An arginine on one of the target's strands stands out in this binding site, because both chains of the starting antibody reach it. Nearby lie exposed valines and several acidic side chains. The target is a UPF0033 domain-containing protein from unclassified Candidatus Rokubacteria, and the binder is an antibody Fv.

The target sequence: MPTVAPRKIDCVGLFCPVPILRVRDALRQMGAGQVLEMVSDDPAAPADMASFLARSGHELLATDRDGTVFRFVVRKSR

The starting antibody: VH: QVQLQQSGTELVMPGASVKMSCKASGYTFKKSYIHWVKQRPGQGLEWIGSILVLTGDISHNEKFKGKATLTVDESSSTAYMQLSSLTSEDSAVYFCSRVDIDNWRTQYWGQGTSVTVSS VL: DIVLTQSPAILSVSPGERVSFSCRASQNVELFLHWYQQRTNESPRLIIKYRSLLLSGIPSRFSGSGSGTDFTLSINSVESEDIADYYCQQDYLSFQTFGGGTKLELK

A model of the two together, with the target as the first chain:
């Protein structure tokens, strides 16, 4: 019986504020210590994620970029 | 240069257990997903399970729950998979692969461990 | 479970031809669909991730496309080194499945 809560979200083609809202909503459905991956091509995504994580206290484990595509790996705090 | 070295071929009896290893070289083992994949002769790839070393989070294919146990030893940069209650269905090549969460453009695979369960 | 159905089982082509591999998912996997190459007696190699992003060292003749449930791997002009089995793989729901594979062979 699989747990259905997504730990990965595709935000390619979406723009501010939608990617951050999706990250927030996904993290709310996750347990502490669980990891979320988000992929985005919004140029604002790095700054928006940095601001969101600073306020929410969730940990950025990794970030990467390939051309216009950004990937973020976030651990939910308690 | 070898990034993942897997342990050698296993010839085992039905009902026994086997524990195989996957030793990583280089930095950032802690920031790795280690994936395990089964391939029976002449057949496709089947995911067994994964572990994110940093958090200890494990995901299993439900088919392999109870069959496969995944562990890591960070001090030796080694991932382990133990298969229990072996049958002929478990005769296969078992691969490990490593994905660095900081670099999605590369992925490393071990050479595979062949397990043959004698009849 | 998310089932990935690859078709056809075997593709036979001449060098220089364009070839396409099909992968259909039983449910929407968003962009979390990846492609692997496995040559005879070798370990698998990830060649495309996130539907369309080529990994380092993969020739530009390879490309990926698709949406949601229908995905395609293409080789613009097949070379002899491309002879291998090709698998699609999804990892959308924290567990992974592979398609059954498509064998690419030369005529």
């Amino acid at each position: 019986m699989p747990t259905v809560a997504p730990r990965k979200i595709d935000c390619v083609g979406l723009f501010c504020p939608v990617p951050i809202l999706r990250v927030r909503d996904a993290l709310r459905q996750m347990g502490a210590g669980q990891v979320l991956e988000m992929v985005s091509d919004d140029p604002a995504a790095p700054a928006d994620m940095a601001s969101f994580l600073a306020r929410s206290g969730h940990e950025l484990l990794a970030t990467d970029r390939d051309g216009t595509v950004f990937r973020f790996v976030v651990r939910k705090s308690r | 240069q070898v990034q993942l070295q897997q342990s050698g071929t296993e010839l085992v009896m039905p009902g026994a257990s086997v524990k195989m290893s996957c030793k990583a070289s280089g930095y950032t083992f802690k920031k790795s997903y280690i994936h395990w994949v089964k391939q029976r002769p002449g057949q496709g790839l089947e995911w067994i399970g994964s572990i994110l070393v940093l958090t200890g989070d494990i995901s299993h294919n439900e088919k392999f729950k109870g069959k496969a146990t995944l562990t890591v030893d960070e001090s030796s940069s080694t991932a382990y998979m133990q298969l229990s209650s072996l049958t002929s269905e478990d005769s296969a090549v078992y691969f490990c692969s490593r994905v660095d969460i900081d670099n999605w453009r590369t992925q490393y695979w071990g050479q595979g461990t062949s397990v043959t369960v004698s009849s | 479970d998310i089932v990935l159905t690859q078709s056809p089982a075997i593709l036979s082509v001449s060098p220089g031809e364009r070839v396409s591999f099909s992968c259909r998912a039983s449910q929407n996997v968003e962009l979390f669909l990846h492609w692997y190459q496995q040559r005879t007696n070798e370990s698998p190699r990830l060649i495309i991730k996130y539907r369309s992003l080529l990994l380092s060292g993969i020739p530009s003749r390879f490309s990926g496309s698709g949406s949601g449930t229908d995905f395609t791997l293409s080789i613009n002009s097949v070379e002899s080194e491309d002879i291998a089995d090709y698998y699609c793989q999804q990892d959308y729901l924290s567990f992974q499945t592979f398609g059954g594979g498509t064998k690419l062979e030369l005529k």

All structures and binding effects here are computed, and only experiments could confirm them. Residues are numbered sequentially along each chain, not by an antibody numbering scheme.

That arginine is target Arg71. The heavy chain mainly covers the target's Leu61 to Asp66 stretch, while the light chain covers Lys8 to Val12, along with Glu37 and Val39. Each mutant is made from the best design so far, called the template, and compared with it.

With light-chain S94T in place, the binder is predicted to match the template. Ser94, in CDR-L3, only grazes target Arg7, and threonine finds no steady contact at all. An extra methyl group seems to matter little on this fringe, and the change is not kept.

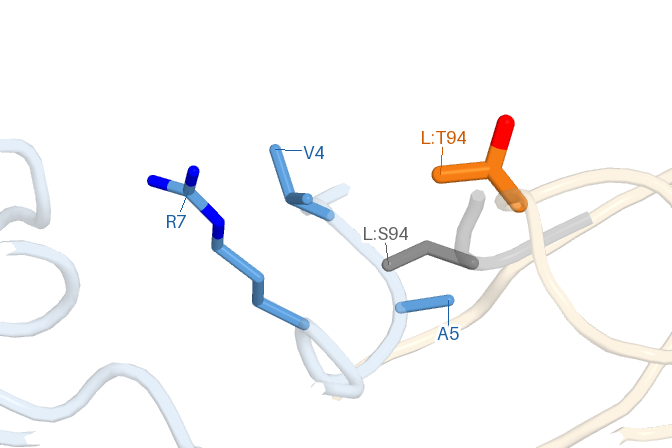
Light-chain S94T near target Val4, Ala5 and Arg7, with the old side chain in gray, the new one in orange and target residues in blue. Each close-up shows one of several predicted models, with close polar atoms joined by dashes; the text follows the consensus of the predictions, so the two can differ.

As a variant of the template, light-chain E30G is modelled as an equally effective binder. Glu30, in CDR-L1, rests against target Asp10 and hydrogen-bonds to its backbone, but also brings two negative charges together. Glycine hardly reaches Asp10, and light-chain Leu53 loses its contact with target Val69. Relief from repulsion may roughly cancel the lost contacts. The template stays as it is.

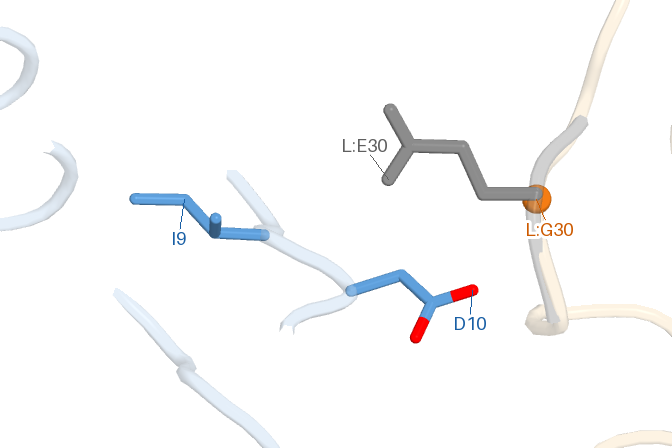
Light-chain E30G beside target Ile9 and Asp10.

Heavy-chain Y33F weakens predicted binding. Tyr33, in CDR-H1, only brushes target Val35, and the mutant cannot be placed on the target with confidence. The change removes just a hydroxyl, and the contacts do not explain why that matters. Tyrosine stays.

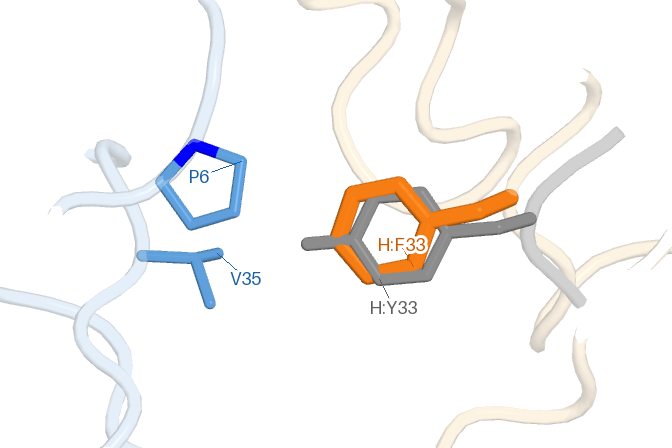
Heavy-chain Y33F with target Pro6 and Val35.

Under heavy-chain W104F, computed affinity for the target goes up sharply. Trp104, in CDR-H3, lies against target Asp64, Asp66 and Arg71, and hydrogen-bonds to Asp64 through both backbone and side chain. Phenylalanine gives up the side-chain bond, keeps the rest and also meets target Arg65. The smaller ring probably seats better among these charged residues, enough to outweigh the missing bond. This mutant becomes the template.

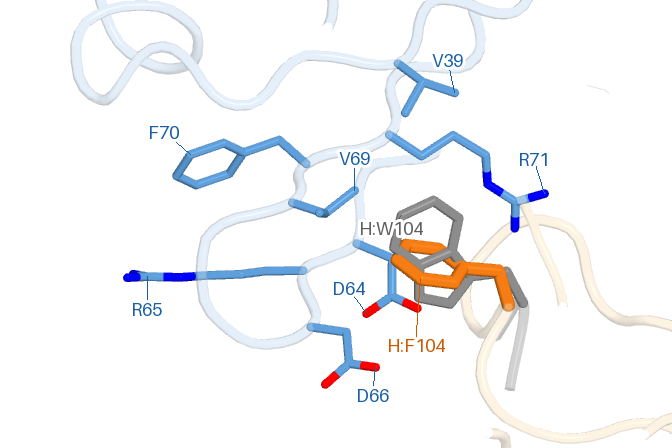
Heavy-chain W104F among target Asp64, Arg65, Asp66 and Arg71.

The binder with light-chain Y50H is expected to bind far less avidly than the template. Tyr50, in CDR-L2, hydrogen-bonds to target Glu37 and Arg71 while pressing against Val39 and Arg71. Histidine only skims Glu37 and Val39, probably because it is too short to put a polar atom where the hydroxyl sits.

The disturbance spreads. Heavy-chain Phe104 loses touch with target Arg65, light-chain Leu31 leaves target Val39, and light-chain Asp91 trades its backbone hydrogen bond to target Lys8 for a packing contact. The template keeps Tyr50.

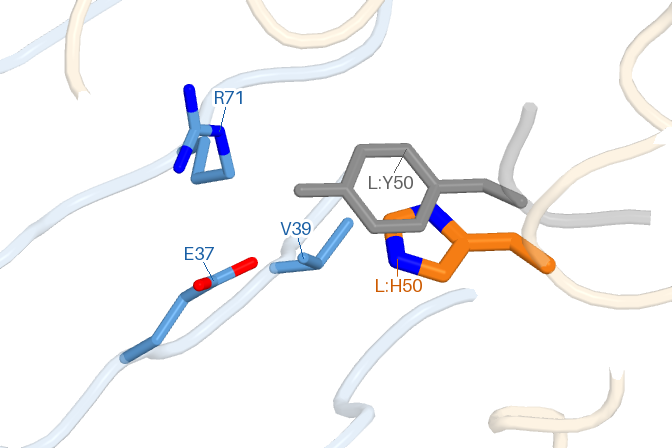
Light-chain Y50H facing target Glu37, Val39 and Arg71.

With heavy-chain R105V in place, the binder is predicted to underperform the template. Arg105, in CDR-H3, forms a salt bridge with target Asp64, hydrogen-bonds to the backbone of Arg65 and leans on Asp66. Valine retains only the Asp66 contact, and light-chain Leu53 slips off target Val69. A short nonpolar side chain appears to be a poor substitute for a long, positive one beside these aspartates, and the change is dropped.

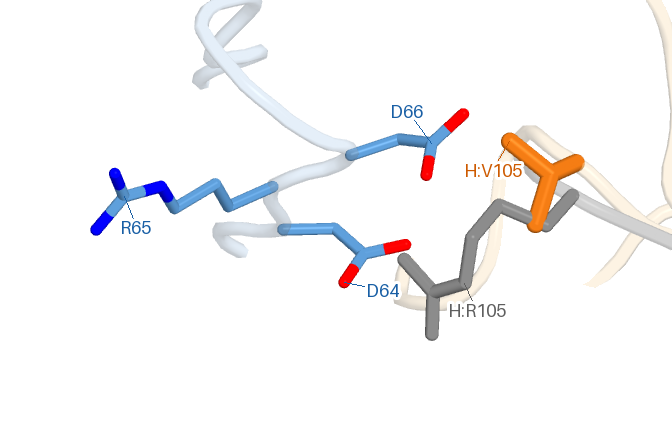
Heavy-chain R105V next to target Asp64, Arg65 and Asp66.

The heavy-chain T55I mutant is modelled as just as effective a binder as the template. Thr55, in CDR-H2, makes glancing contact with target Val35 and Arg75, whereas isoleucine settles against Arg75. Adding nonpolar contact with this charged residue apparently brings no net benefit, and the template is unchanged.

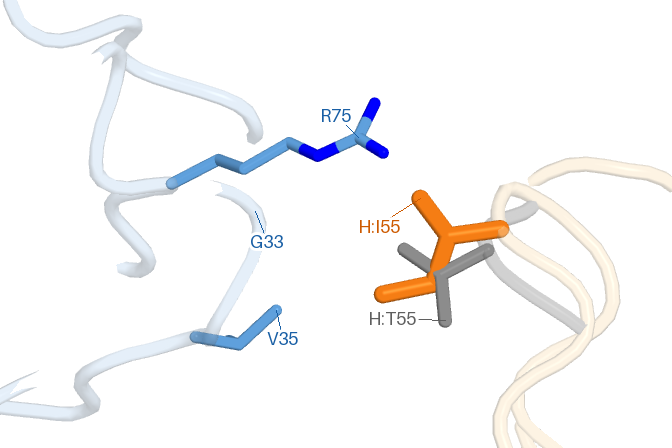
Heavy-chain T55I near target Gly33, Val35 and Arg75.

Light-chain F32Y+S94T greatly weakens computed binding. Phe32, in CDR-L1, spreads across target Lys8, Ile9, Asp10 and Val39, while Ser94 now just grazes Ala5. The mutant has no reliable modelled position on the target. Since S94T alone is neutral on the starting design, suspicion falls on F32Y, whose added hydroxyl may lack room or a partner in this closely packed spot. That change is not tested alone, however. Neither is kept.

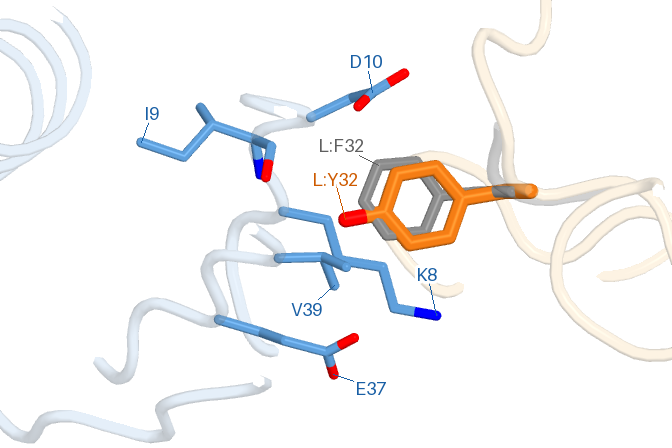
Light-chain F32Y with target Lys8, Ile9, Asp10, Glu37 and Val39.

Under heavy-chain F104A, predicted affinity goes down steeply. Alanine preserves the backbone hydrogen bond to target Asp64 and still touches Arg71, but the ring's packing against Asp64, Arg65 and Asp66 is gone. Light-chain Tyr50 also loses its hydrogen bond to Arg71. Taken with the tryptophan comparison, this suggests a preferred size: alanine leaves the space underfilled, and tryptophan fits it less well than a single ring. Phe104 stays.

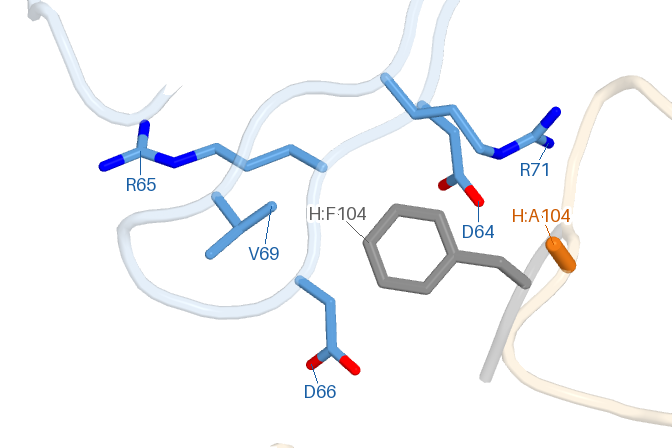
Heavy-chain F104A among target Asp64, Arg65, Asp66 and Arg71.

The binder with light-chain E30D+L31K is expected to hold the target much less avidly than the template does. Both original residues touch and hydrogen-bond to target Asp10, and Leu31 also lies against Val12 and Val39. No trustworthy arrangement emerges for the mutant. Lysine might look like a natural partner for Asp10, but it would put a charge against those valines, while aspartate shortens position 30 without removing its negative charge. Either could contribute, and both are discarded.

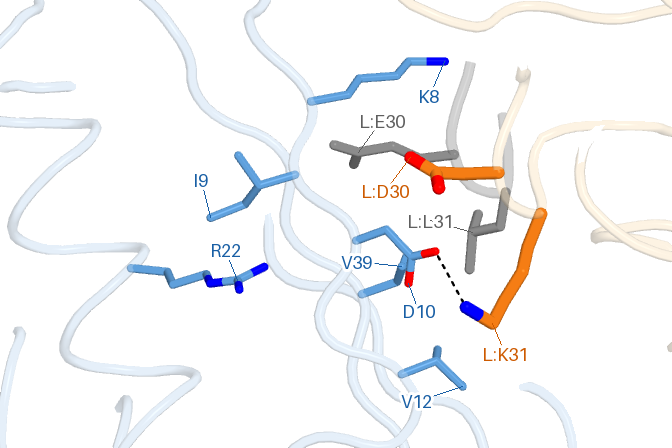
Light-chain E30D+L31K near target Lys8, Asp10, Val12 and Val39.

With heavy-chain T55Q+I101L in place, the binder is predicted to outperform the template. Where Thr55 scarcely meets the target, the longer Gln55 hydrogen-bonds to Arg75 and to the backbone of Gly33. In CDR-H3, Leu101 keeps the backbone hydrogen bond to target Arg71 but loses isoleucine's packing against Leu61 and Ala62. Heavy-chain Arg105 also gives up its bond to the backbone of target Arg65.

Glutamine's amide, which can both donate and accept hydrogen bonds, offers a plausible explanation, but the changes arrive together and the gain belongs to the pair. Both enter the template.

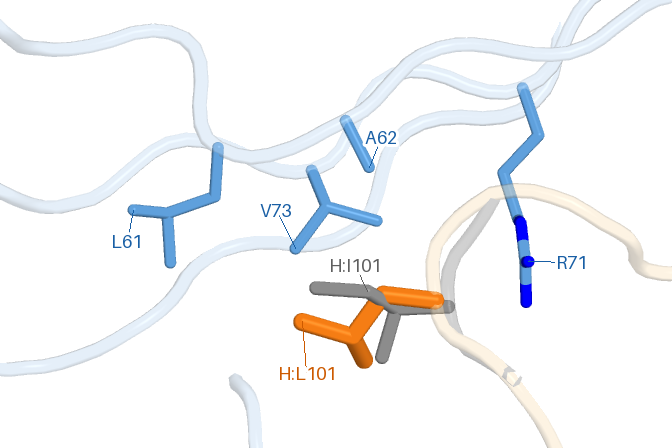
Heavy-chain I101L with target Leu61, Ala62, Arg71 and Val73.

As a variant of this template, heavy-chain L52I is modelled as a much weaker binder. Leu52, in CDR-H2, lightly touches target Val35, whereas isoleucine rests against Pro6. Those contacts do not account for so large a loss. Branching closer to the backbone might disturb the loop, but that is conjecture. Leucine is retained.

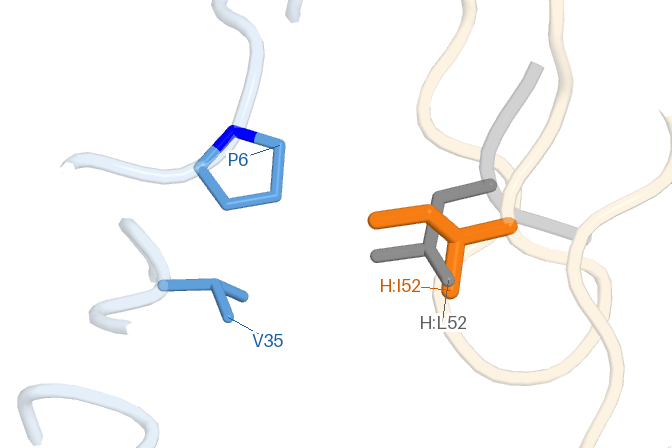
Heavy-chain L52I near target Pro6 and Val35.

Light-chain L53R+Y92D severely weakens predicted binding. Leu53, in CDR-L2, sits against target Val69, and Tyr92, in CDR-L3, makes faint contact with Lys8. The mutant's placement is too uncertain to read new contacts from it. Arginine may spoil a small hydrophobic contact, or losing the tyrosine ring may unsettle its loop, and the two effects cannot be separated. Neither change goes forward.

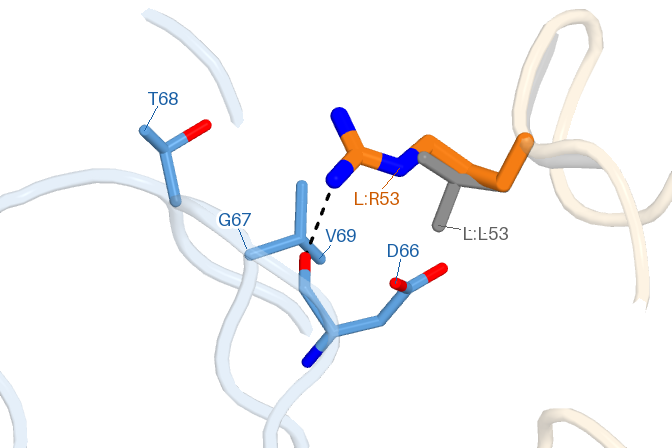
Light-chain L53R beside target Asp66, Gly67, Thr68 and Val69.

Under heavy-chain Q55V, computed affinity goes down. Valine touches target Arg75 but cannot make glutamine's hydrogen bonds to that residue and to Gly33. Heavy-chain Leu52 gains packing against target Val35, as does heavy-chain Leu101 against Ala62, without making up the difference. Together with the neutral T55I mutant, this suggests that position 55 benefits more from polar reach than from hydrophobic contact. Gln55 stays.

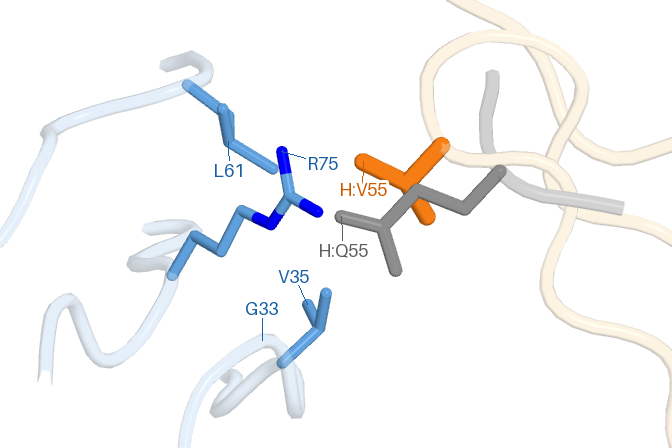
Heavy-chain Q55V with target Gly33, Val35, Leu61 and Arg75.

The binder with light-chain S94T, now made on the current template, is expected to bind as avidly as that template. Serine and threonine both merely brush target Ala5, which fits a peripheral position with little preference between them. Serine remains.

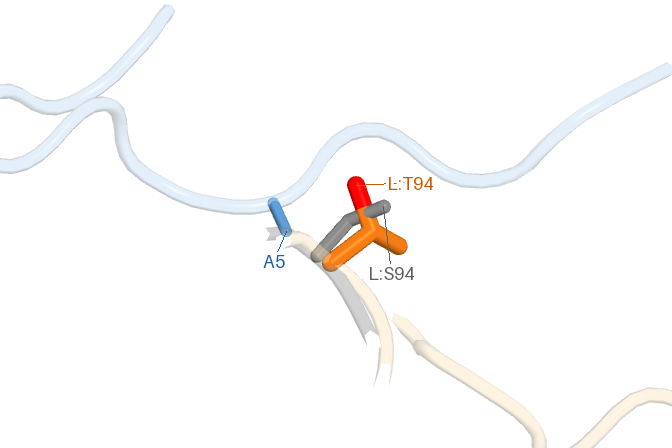
Light-chain S94T next to target Ala5.

With light-chain E30H in place, the binder is predicted to outperform the template. Histidine loses glutamate's hydrogen bond to the backbone of target Asp10, but stays packed against that residue without bringing a negative charge to it. Glycine also removes the charge, yet gives up the packing and gains nothing on the starting design. The likely advantage is therefore in easing repulsion while preserving contact. The change is kept.

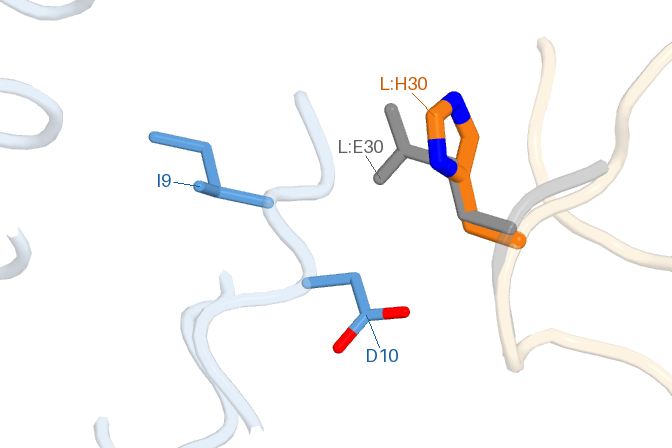
Light-chain E30H beside target Ile9 and Asp10.

The best design overall combines heavy-chain T55Q+I101L+W104F with light-chain E30H. It is predicted to bind far better than the starting antibody, and its interface is modelled with confidence.

The final antibody: VH: QVQLQQSGTELVMPGASVKMSCKASGYTFKKSYIHWVKQRPGQGLEWIGSILVLQGDISHNEKFKGKATLTVDESSSTAYMQLSSLTSEDSAVYFCSRVDLDNFRTQYWGQGTSVTVSS VL: DIVLTQSPAILSVSPGERVSFSCRASQNVHLFLHWYQQRTNESPRLIIKYRSLLLSGIPSRFSGSGSGTDFTLSINSVESEDIADYYCQQDYLSFQTFGGGTKLELK

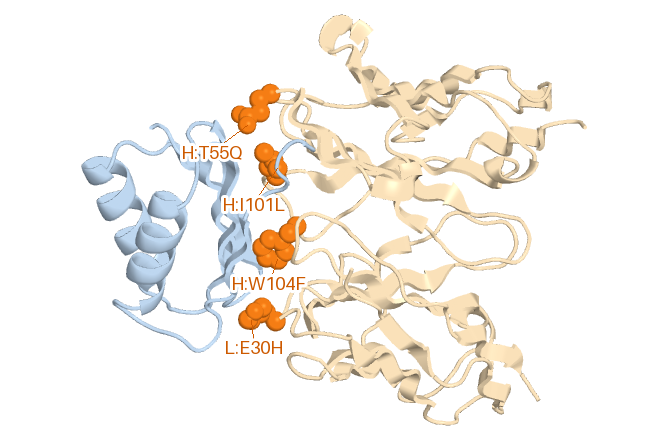
The whole final complex, with the target in pale blue, the binder in pale orange and the side chains of heavy-chain T55Q+I101L+W104F and light-chain E30H as orange spheres.

For this target, the predictions favor an interface built around well-fitted aromatic rings. Heavy-chain position 104 does best with phenylalanine against target Asp64, Arg65, Asp66 and Arg71. Light-chain position 50 favors tyrosine, long enough to hydrogen-bond to target Glu37 while covering Val39. Light-chain Leu31 and Phe32 cover the patch around target Asp10 and Val39, and light-chain Leu53 meets Val69. These three look best left nonpolar, although the evidence comes only from paired changes.

Polar contacts complete the interface. In the final model, the backbones of heavy-chain Asp100 and Leu101 hydrogen-bond to target Arg71, with Leu101 also touching Leu61, and light-chain Asp91 forms a salt bridge with target Lys8. The predictions favor glutamine at heavy-chain 55 to reach target Gly33 and Arg75, and a side chain such as histidine at light-chain 30 to touch target Asp10 without repelling it. They also prefer arginine to valine at heavy-chain 105, though the final model retains only its packing against target Asp66.

The changes to avoid are those that enlarge or remove the ring at heavy-chain 104, shorten light-chain Tyr50, or replace long hydrogen-bonding side chains with valine. Heavy-chain Tyr33 and Leu52 are also best left alone: even conservative changes at these lightly contacting positions lower predicted binding.